Scientist: The target is a LysM peptidoglycan-binding domain-containing protein from an Acidobacteriota bacterium.

Target sequence: MASLDELKAKYNAVLEKGHDVGLSVQNLNLEGDKILIRGVVPTDYAKNELWDVVKKIDANVSDAVIDINVQSGLTYKVASGDTLSKIAKRFYGDAGSYPKIFEANRDKLSDPDKIQVGQELKLS

Starting minibinder: NESPEEIIRSSLRQLQIFMQDAREDIEEVFREARREGGLSREEVLERLQEIFDELARFFKKHHEYYRGRLKRALEEQQ

In silico complex, binder last:
């Protein structure tokens, strides 16, 4: 019977990818013999990326319960060096999706290149 | 009230930004290739092809988006 620490180590790549694609973890604990990973992500792309990692670890998902859902309105804090294209590539897998982010933030942004470090932007 | 001229300038700025991002990606491919145990010639070509495919997809979506903004702005001038 694997411990929580052992299952966290096995599924660590899911948590690492989660940081990359904006996973907000709601639960990370044992549920019976399985690790429960519950949370929300900003896009379908992010959800698909996490499921791809899960399937690489264990195609049958034998020792994990994965409950990841897309939630609209999640935000991202602009970092130094960001552009809307780079942010779109990270969270949508496609730099060409930057208009989705721009249109979601027209209340704050007059133009796609007017983002500022520290600014909170809706991803969807 | 976006003028058509402002929309065209916005389009050009976004293309310039994206092209700079693509340049940085290309430079990183060559930096990685020069490292000991770096990329083979086949891996370099594959990575460059991926970057160019991304450029093509970006340009298509960028064009469609700005064409829509420009069309709306021209209709509102009537």
């Amino acid at each position: 019977m694997a411990s929580l620490d052992e299952l966290k180590a096995k599924y660590n790549a899911v948590l690492e990818k989660g940081h990359d694609v904006g996973l907000s973890v709601q639960n990370l604990n044992l549920e019976g013999d399985k690790i429960l990973i519950r949370g929300v992500v900003p896009t379908d792309y992010a959800k698909n990326e996490l499921w791809d990692v899960v399937k690489k670890i264990d195609a049958n998902v034998s020792d994990a319960v994965i409950d990841i859902n897309v939630q609209s309105g999640l935000t991202y804090k602009v970092a130094s060096g960001d552009t809307l294209s780079k942010i779109a590539k990270r969270f949508y897998g496609d730099a060409g999706s930057y208009p989705k982010i721009f249109e979601a933030n027209r209340d704050k942004l007059s133009d796609p290149d007017k983002i500022q470090v520290g600014q909170e932007l809706k991803l969807s | 009230n976006e003028s058509p001229e402002e929309i065209i300038r916005s389009s050009l700025r976004q293309l310039q930004i994206f092209m700079q991002d693509a340049r940085e990606d290309i430079e990183e491919v060559f930096r990685e290739a020069r490292r000991e145990g770096g990329l083979s010639r086949e891996e370099v070509l594959e990575r460059l092809q991926e970057i160019f495919d991304e450029l093509a997809r970006f340009f298509k979506k960028h064009h469609e988006y700005y064409r829509g903004r420009l069309k709306r702005a021209l209709e509102e001038q009537q």

Colleague: Every structure and binding outcome here is computed rather than measured.

Scientist: Is swapping binder glutamate 54 to serine and arginine 69 to phenylalanine an improvement?

Colleague: No, it's predicted to be a large step backward. Glu54 originally forms a salt bridge with target Lys89, while Arg69 sits near the like-charged target Arg106. The variant has no reliable docked structure, so the cause is unclear.

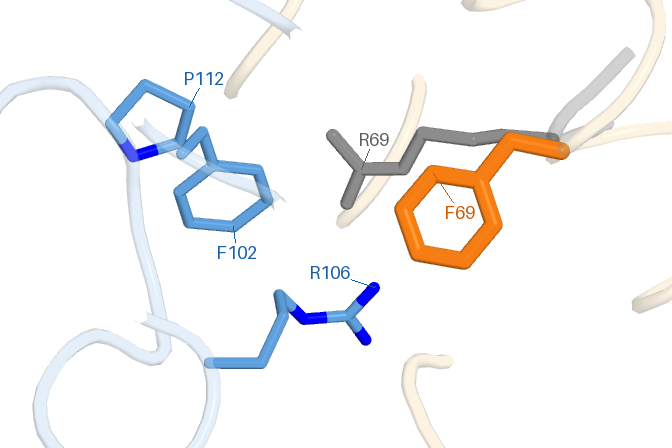
Arginine 69 to phenylalanine, with the old side chain gray, the new one orange, and target Phe102, Arg106 and Pro112 blue. Here and below, any dashes link polar atoms that lie close in one sampled model; the description keeps to bonds found in a majority of the models.

Scientist: Imagine aspartate 25 to asparagine with lysine 61 to histidine. How would affinity compare?

Colleague: Predicted affinity is lower. His61 replaces a salt bridge to target Asp94 with a hydrogen bond, and Asn25 loses a glancing contact with target Lys89. Links to target Thr83 and Lys86 also disappear. Reduced charge pairing may be responsible.

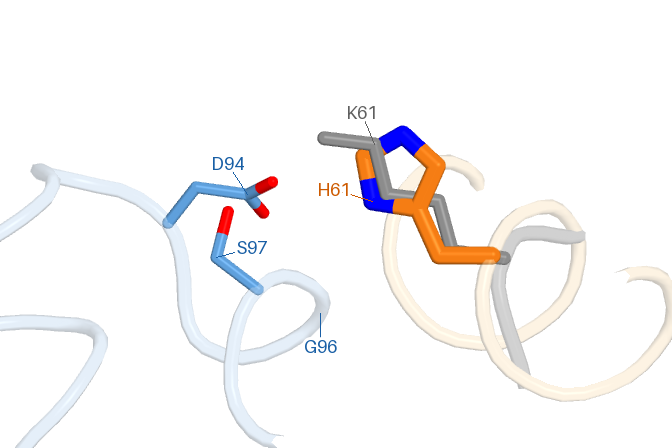
Lysine 61 to histidine, with target Asp94, Gly96 and Ser97.

Scientist: Do glutamine 14 to arginine and histidine 62 to glycine weaken or strengthen the grip?

Colleague: They greatly weaken the predicted grip, leaving the binding arrangement uncertain. Gln14 normally rests against target Tyr98 and Pro112, and His62 hydrogen-bonds to that tyrosine. Glycine cannot supply that bond and may loosen the second helix.

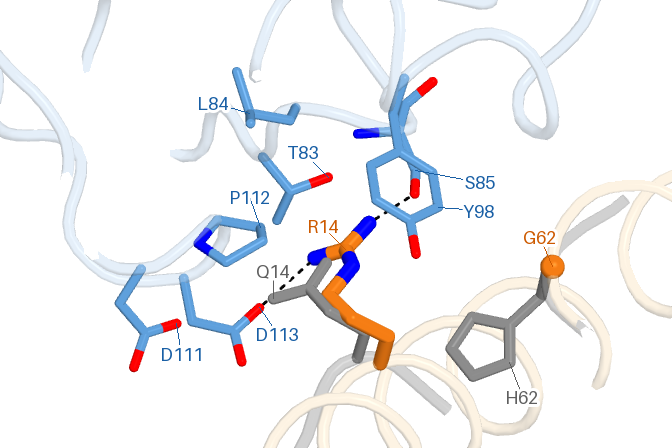
Glutamine 14 to arginine and histidine 62 to glycine, with target residues including Tyr98 and Pro112.

Scientist: Do aspartate 21 to glutamate and glutamate 54 to leucine leave the target bound more firmly?

Colleague: No, about as firmly in the prediction. Glu21 hydrogen-bonds to target Ser85 as well as Thr83, but loses the salt bridge to target Lys86. Leu54 merely grazes target Lys89, giving up another. The starting design remains the parent sequence.

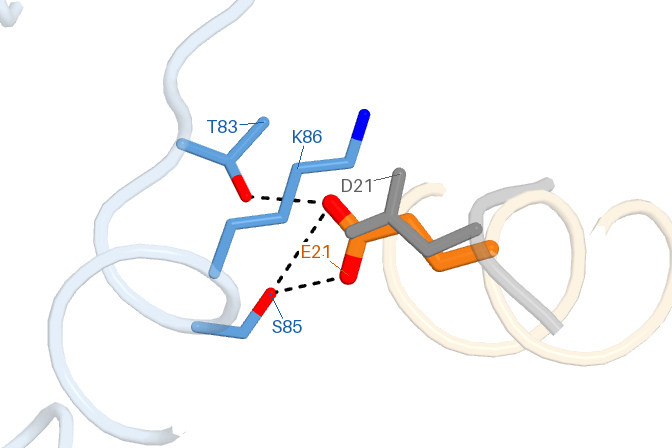
Aspartate 21 to glutamate, with target Thr83, Ser85 and Lys86.

Scientist: True or false: glutamine 14 to methionine changes binding very little.

Colleague: False; predicted binding improves. Met14, on the first helix, keeps the contacts with target Tyr98 and Pro112 and reaches target Asp113, against which binder Arg13 now also packs. A flexible, nonpolar side chain probably suits those two rings. This becomes the parent sequence.

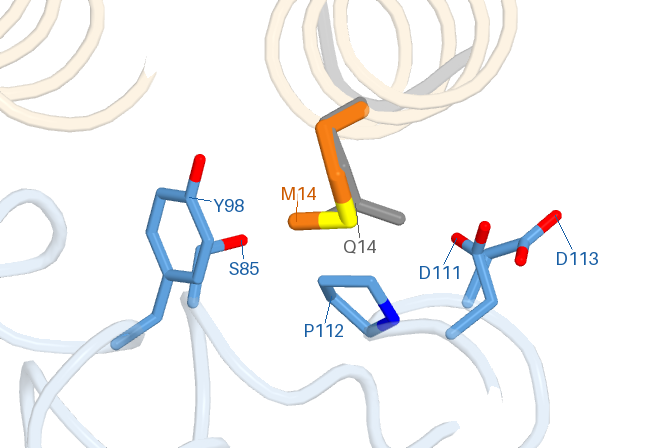
Glutamine 14 to methionine, with target residues including Tyr98, Pro112 and Asp113.

Scientist: Is phenylalanine 18 to glutamine with lysine 61 to asparagine an improvement?

Colleague: No, it's a large predicted setback. Gln18 trades packing against target Ala95 for a hydrogen bond to target Ser85, while Asn61 reduces the salt bridge with target Asp94 to a hydrogen bond. The new bonds apparently cannot repay those losses.

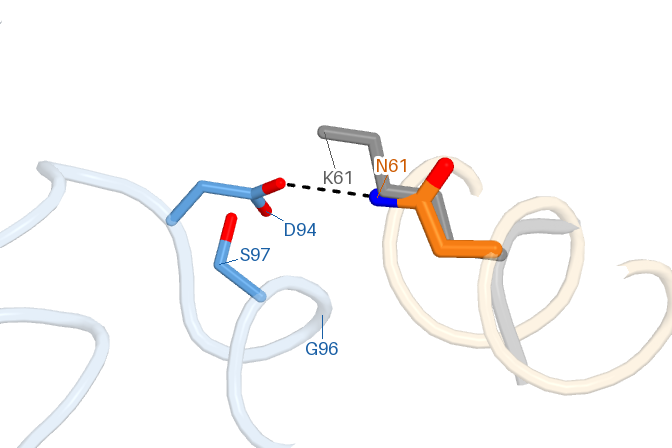
Lysine 61 to asparagine, with target Asp94, Gly96 and Ser97.

Scientist: Imagine glutamate 2 to alanine with methionine 14 to glutamate. How would affinity compare?

Colleague: It's expected to be lower. Ala2 loses a salt bridge to target Arg106. Glu14 still meets target Tyr98 and Pro112 and bonds to the backbone of target Asp113, but its charge probably repels that aspartate and neighboring Asp111.

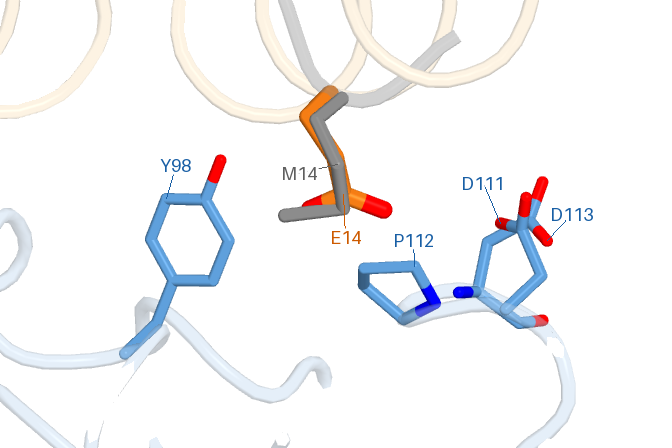
Methionine 14 to glutamate, with target Tyr98, Asp111, Pro112 and Asp113.

Scientist: Do serine 10 to alanine and arginine 13 to leucine weaken or strengthen the grip?

Colleague: They weaken it in the model. Ser10's hydrogen bond to target Asp111 goes, as do Arg13's salt bridges to target Asp111 and Asp113. The nonpolar replacements still touch this acidic loop but seem a poorer match.

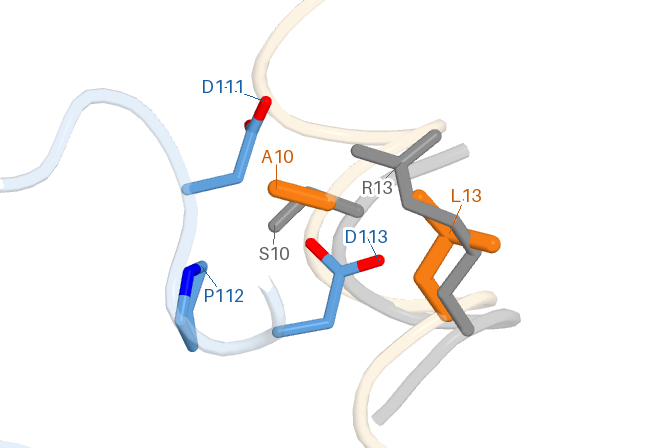
Serine 10 to alanine and arginine 13 to leucine, with target Asp111, Pro112 and Asp113.

Scientist: Do aspartate 21 to glutamate and alanine 56 to valine leave the target bound more firmly?

Colleague: Yes, more firmly by prediction, and both enter the parent sequence. Glu21 keeps the parent's hydrogen bonds to target Thr83 and Ser85 and adds packing against that threonine, though the salt bridge to target Lys86 goes. Val56 makes no lasting contact. Longer reach may help, but Glu21 brings no gain alongside Leu54, so the credit is uncertain.

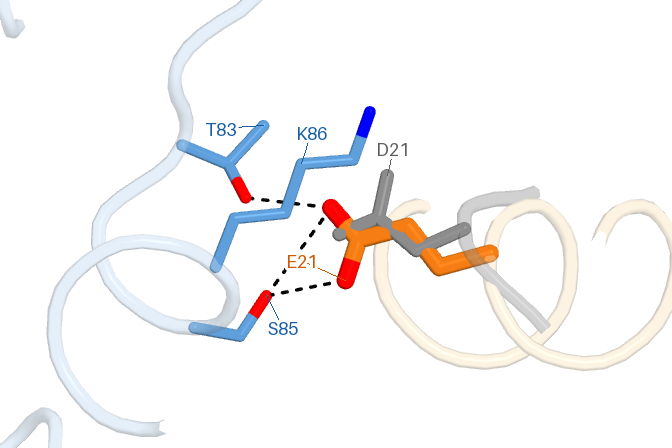
Aspartate 21 to glutamate, with target Thr83, Ser85 and Lys86.

Scientist: True or false: arginine 47 to lysine with glutamate 54 to serine changes binding very little.

Colleague: True, as modelled. Position 47 stays out of the interface, and Ser54 drops the salt bridge to target Lys89. That bridge looks dispensable, which casts suspicion on Phe69 in the first variant.

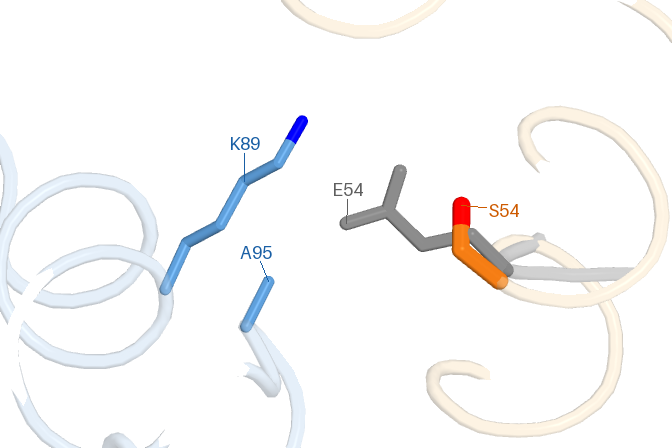
Glutamate 54 to serine, with target Lys89 and Ala95.

Scientist: Is glutamate 2 to aspartate an improvement?

Colleague: No, it's predicted to be on par. Glu2, in a binder loop, has no stable partner in this parent. Asp2 pairs with target Arg106, but a salt bridge from a potentially mobile end may be worth little.

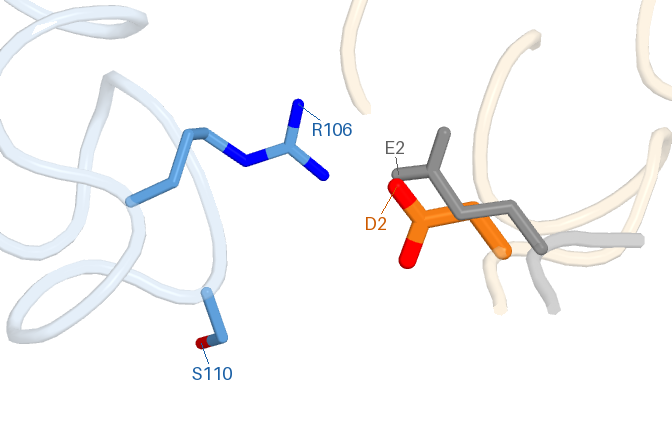
Glutamate 2 to aspartate, with target Arg106 and Ser110.

Scientist: Imagine only glutamate 6 to serine. How would affinity compare?

Colleague: Computed affinity is roughly unchanged. Neither side chain consistently reaches the target from this spot on the first helix, and the parent sequence stays.

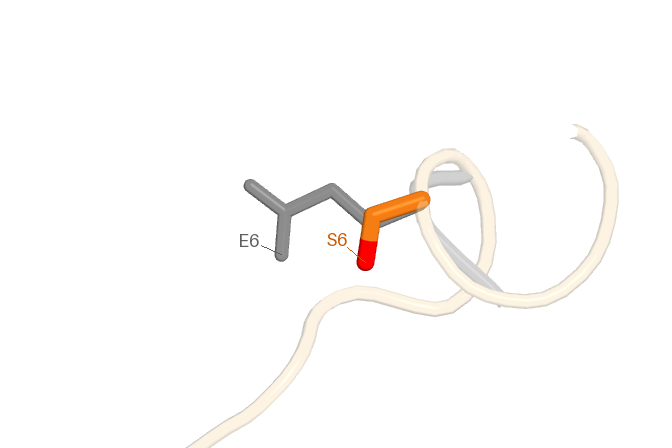
Glutamate 6 to serine, with no target residue near enough to draw.

Scientist: Do phenylalanine 58 to asparagine and tyrosine 65 to aspartate weaken or strengthen the grip?

Colleague: They sharply weaken the predicted grip, and no dependable complex emerges. In the parent, Phe58 covers target Ala95, Gly96 and Tyr98, while Tyr65 lies against target Pro99 and hydrogen-bonds to target Glu103. Both rings go, and Asp65 might repel that glutamate.

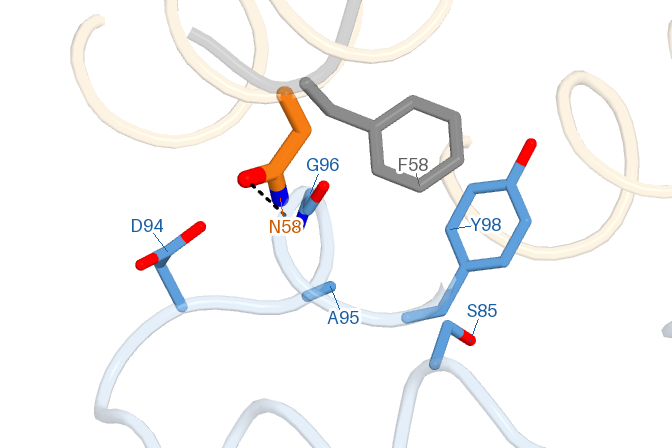
Phenylalanine 58 to asparagine, with target residues including Ala95, Gly96 and Tyr98.

Scientist: Do leucine 12 to arginine and tyrosine 66 to threonine leave the target bound more firmly?

Colleague: Yes, more firmly in the model, giving a new parent sequence. Neither new residue steadily touches the target, though Tyr66 brushes target Tyr98 and Pro112 beforehand. Binder Tyr65 and Ser10 now settle against those two respectively, while Ser10 and Arg13 lose their bonds to target Asp111. Repacking may help, but the contacts don't clearly explain the gain.

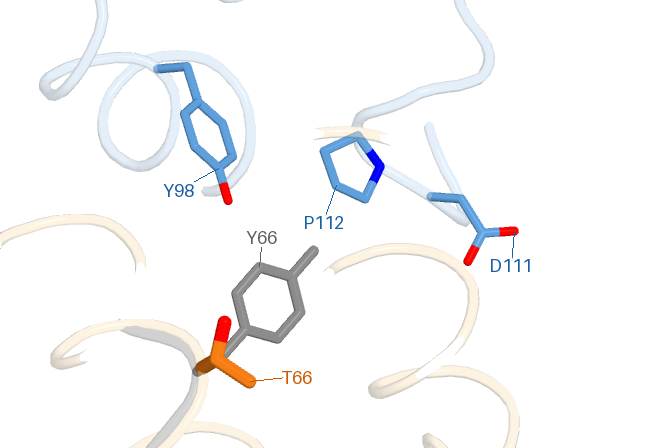
Tyrosine 66 to threonine, with target Tyr98, Asp111 and Pro112.

Scientist: True or false: phenylalanine 58 to alanine changes binding very little.

Colleague: True, by prediction. Ala58 keeps target Ala95 but loses Gly96 and Tyr98. Binder Phe18 picks up target Ser85 and Tyr98, perhaps compensating. Losing the Phe58 ring alone therefore seems insufficient to explain the Asn58 and Asp65 result.

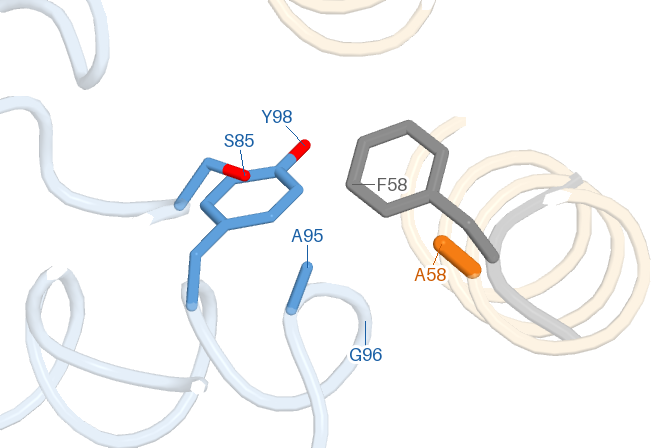
Phenylalanine 58 to alanine, with target Ser85, Ala95, Gly96 and Tyr98.

Scientist: Is glutamate 2 to aspartate with glutamate 21 to asparagine an improvement?

Colleague: No, predicted binding is on par. Asp2 preserves the salt bridge this parent makes to target Arg106. Asn21 still touches target Lys86 but loses the hydrogen bonds to target Thr83 and Ser85. New contacts may compensate: binder Asn1 bonds to target Ser110 through their backbones, and binder Arg69 meets target Phe102.

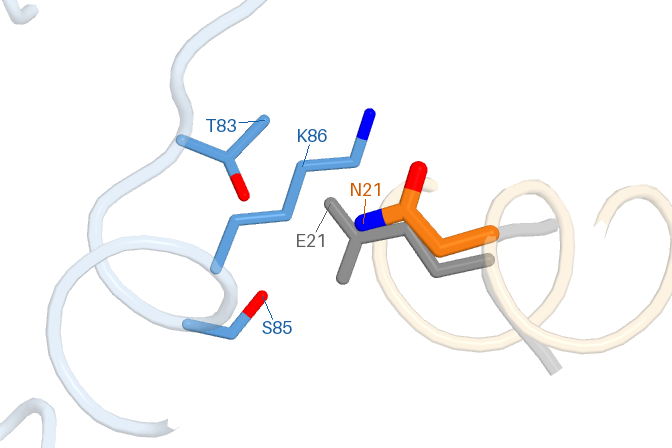
Glutamate 21 to asparagine, with target Thr83, Ser85 and Lys86.

Scientist: Imagine glutamate 21 to phenylalanine with arginine 69 to asparagine. How would affinity compare?

Colleague: Predicted affinity is far lower, with no trustworthy placement of the binder. Phenylalanine cannot hydrogen-bond to target Thr83 and Ser85 and may crowd them. Replacing Arg69 again accompanies a large loss despite its closeness to target Arg106, though neither variant isolates it.

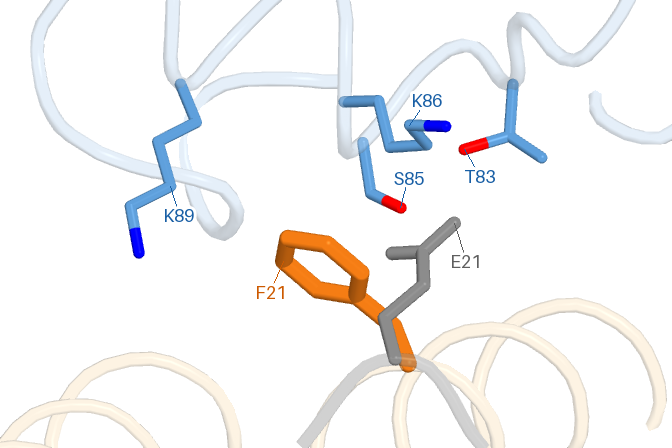
Glutamate 21 to phenylalanine, with target Thr83, Ser85, Lys86 and Lys89.

Scientist: Do glutamate 6 to proline and glutamate 54 to methionine weaken or strengthen the grip?

Colleague: Neither, the modelled grip is essentially unchanged. Pro6 removes a negative charge near target Asp111, and Met54 lies against target Lys89 without the salt bridge, which again appears optional.

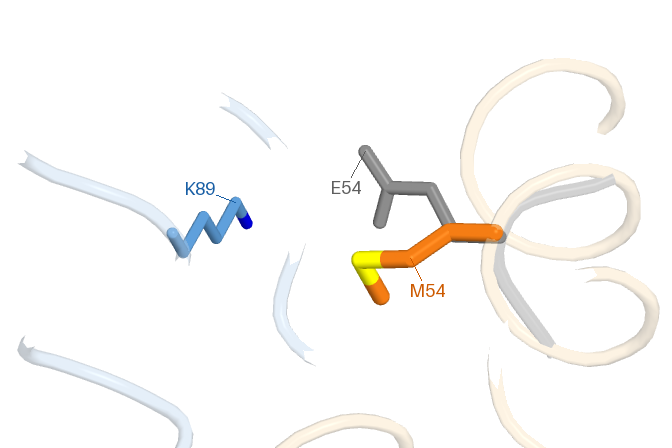
Glutamate 54 to methionine, with target Lys89.

Scientist: Which design is best overall?

Colleague: The one carrying leucine 12 to arginine, glutamine 14 to methionine, aspartate 21 to glutamate, alanine 56 to valine and tyrosine 66 to threonine. It is predicted to bind far better than the start, with a confidently modelled interface.

Final sequence: NESPEEIIRSSRRMLQIFMQEAREDIEEVFREARREGGLSREEVLERLQEIFDELVRFFKKHHEYTRGRLKRALEEQQ

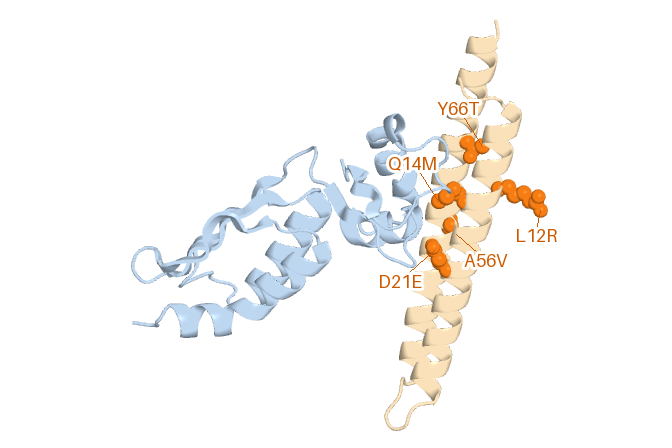
The final complex, with the target pale blue, the binder pale orange, and side chains that differ from the start as orange spheres.

Scientist: What does this target want from a binder?

Colleague: On the first helix, the predictions favor a flexible, nonpolar residue at 14 against target Tyr98 and Pro112; methionine there is the only gain traced to a single swap. Paired swaps suggest keeping Phe18 against target Ala95, a polar residue such as Glu21 near target Thr83 and Ser85, and Ser10 and positive Arg13 beside the target's acidic loop.

On the second helix, they favor positive Lys61 opposite target Asp94, hydrogen-bonding His62 at target Tyr98, aromatic Tyr65 over target Pro99, and retaining Arg69, all inferred from paired swaps. Binder Arg12, Val56 and Thr66 accompany gains without steady target contact, while positions 6 and 54 tolerate change and 58 accepts alanine.

The predictions argue against negative charge at 14 or 65, a bulky ring at 21, glycine at 62, and giving up Phe18's packing and Lys61's charge together.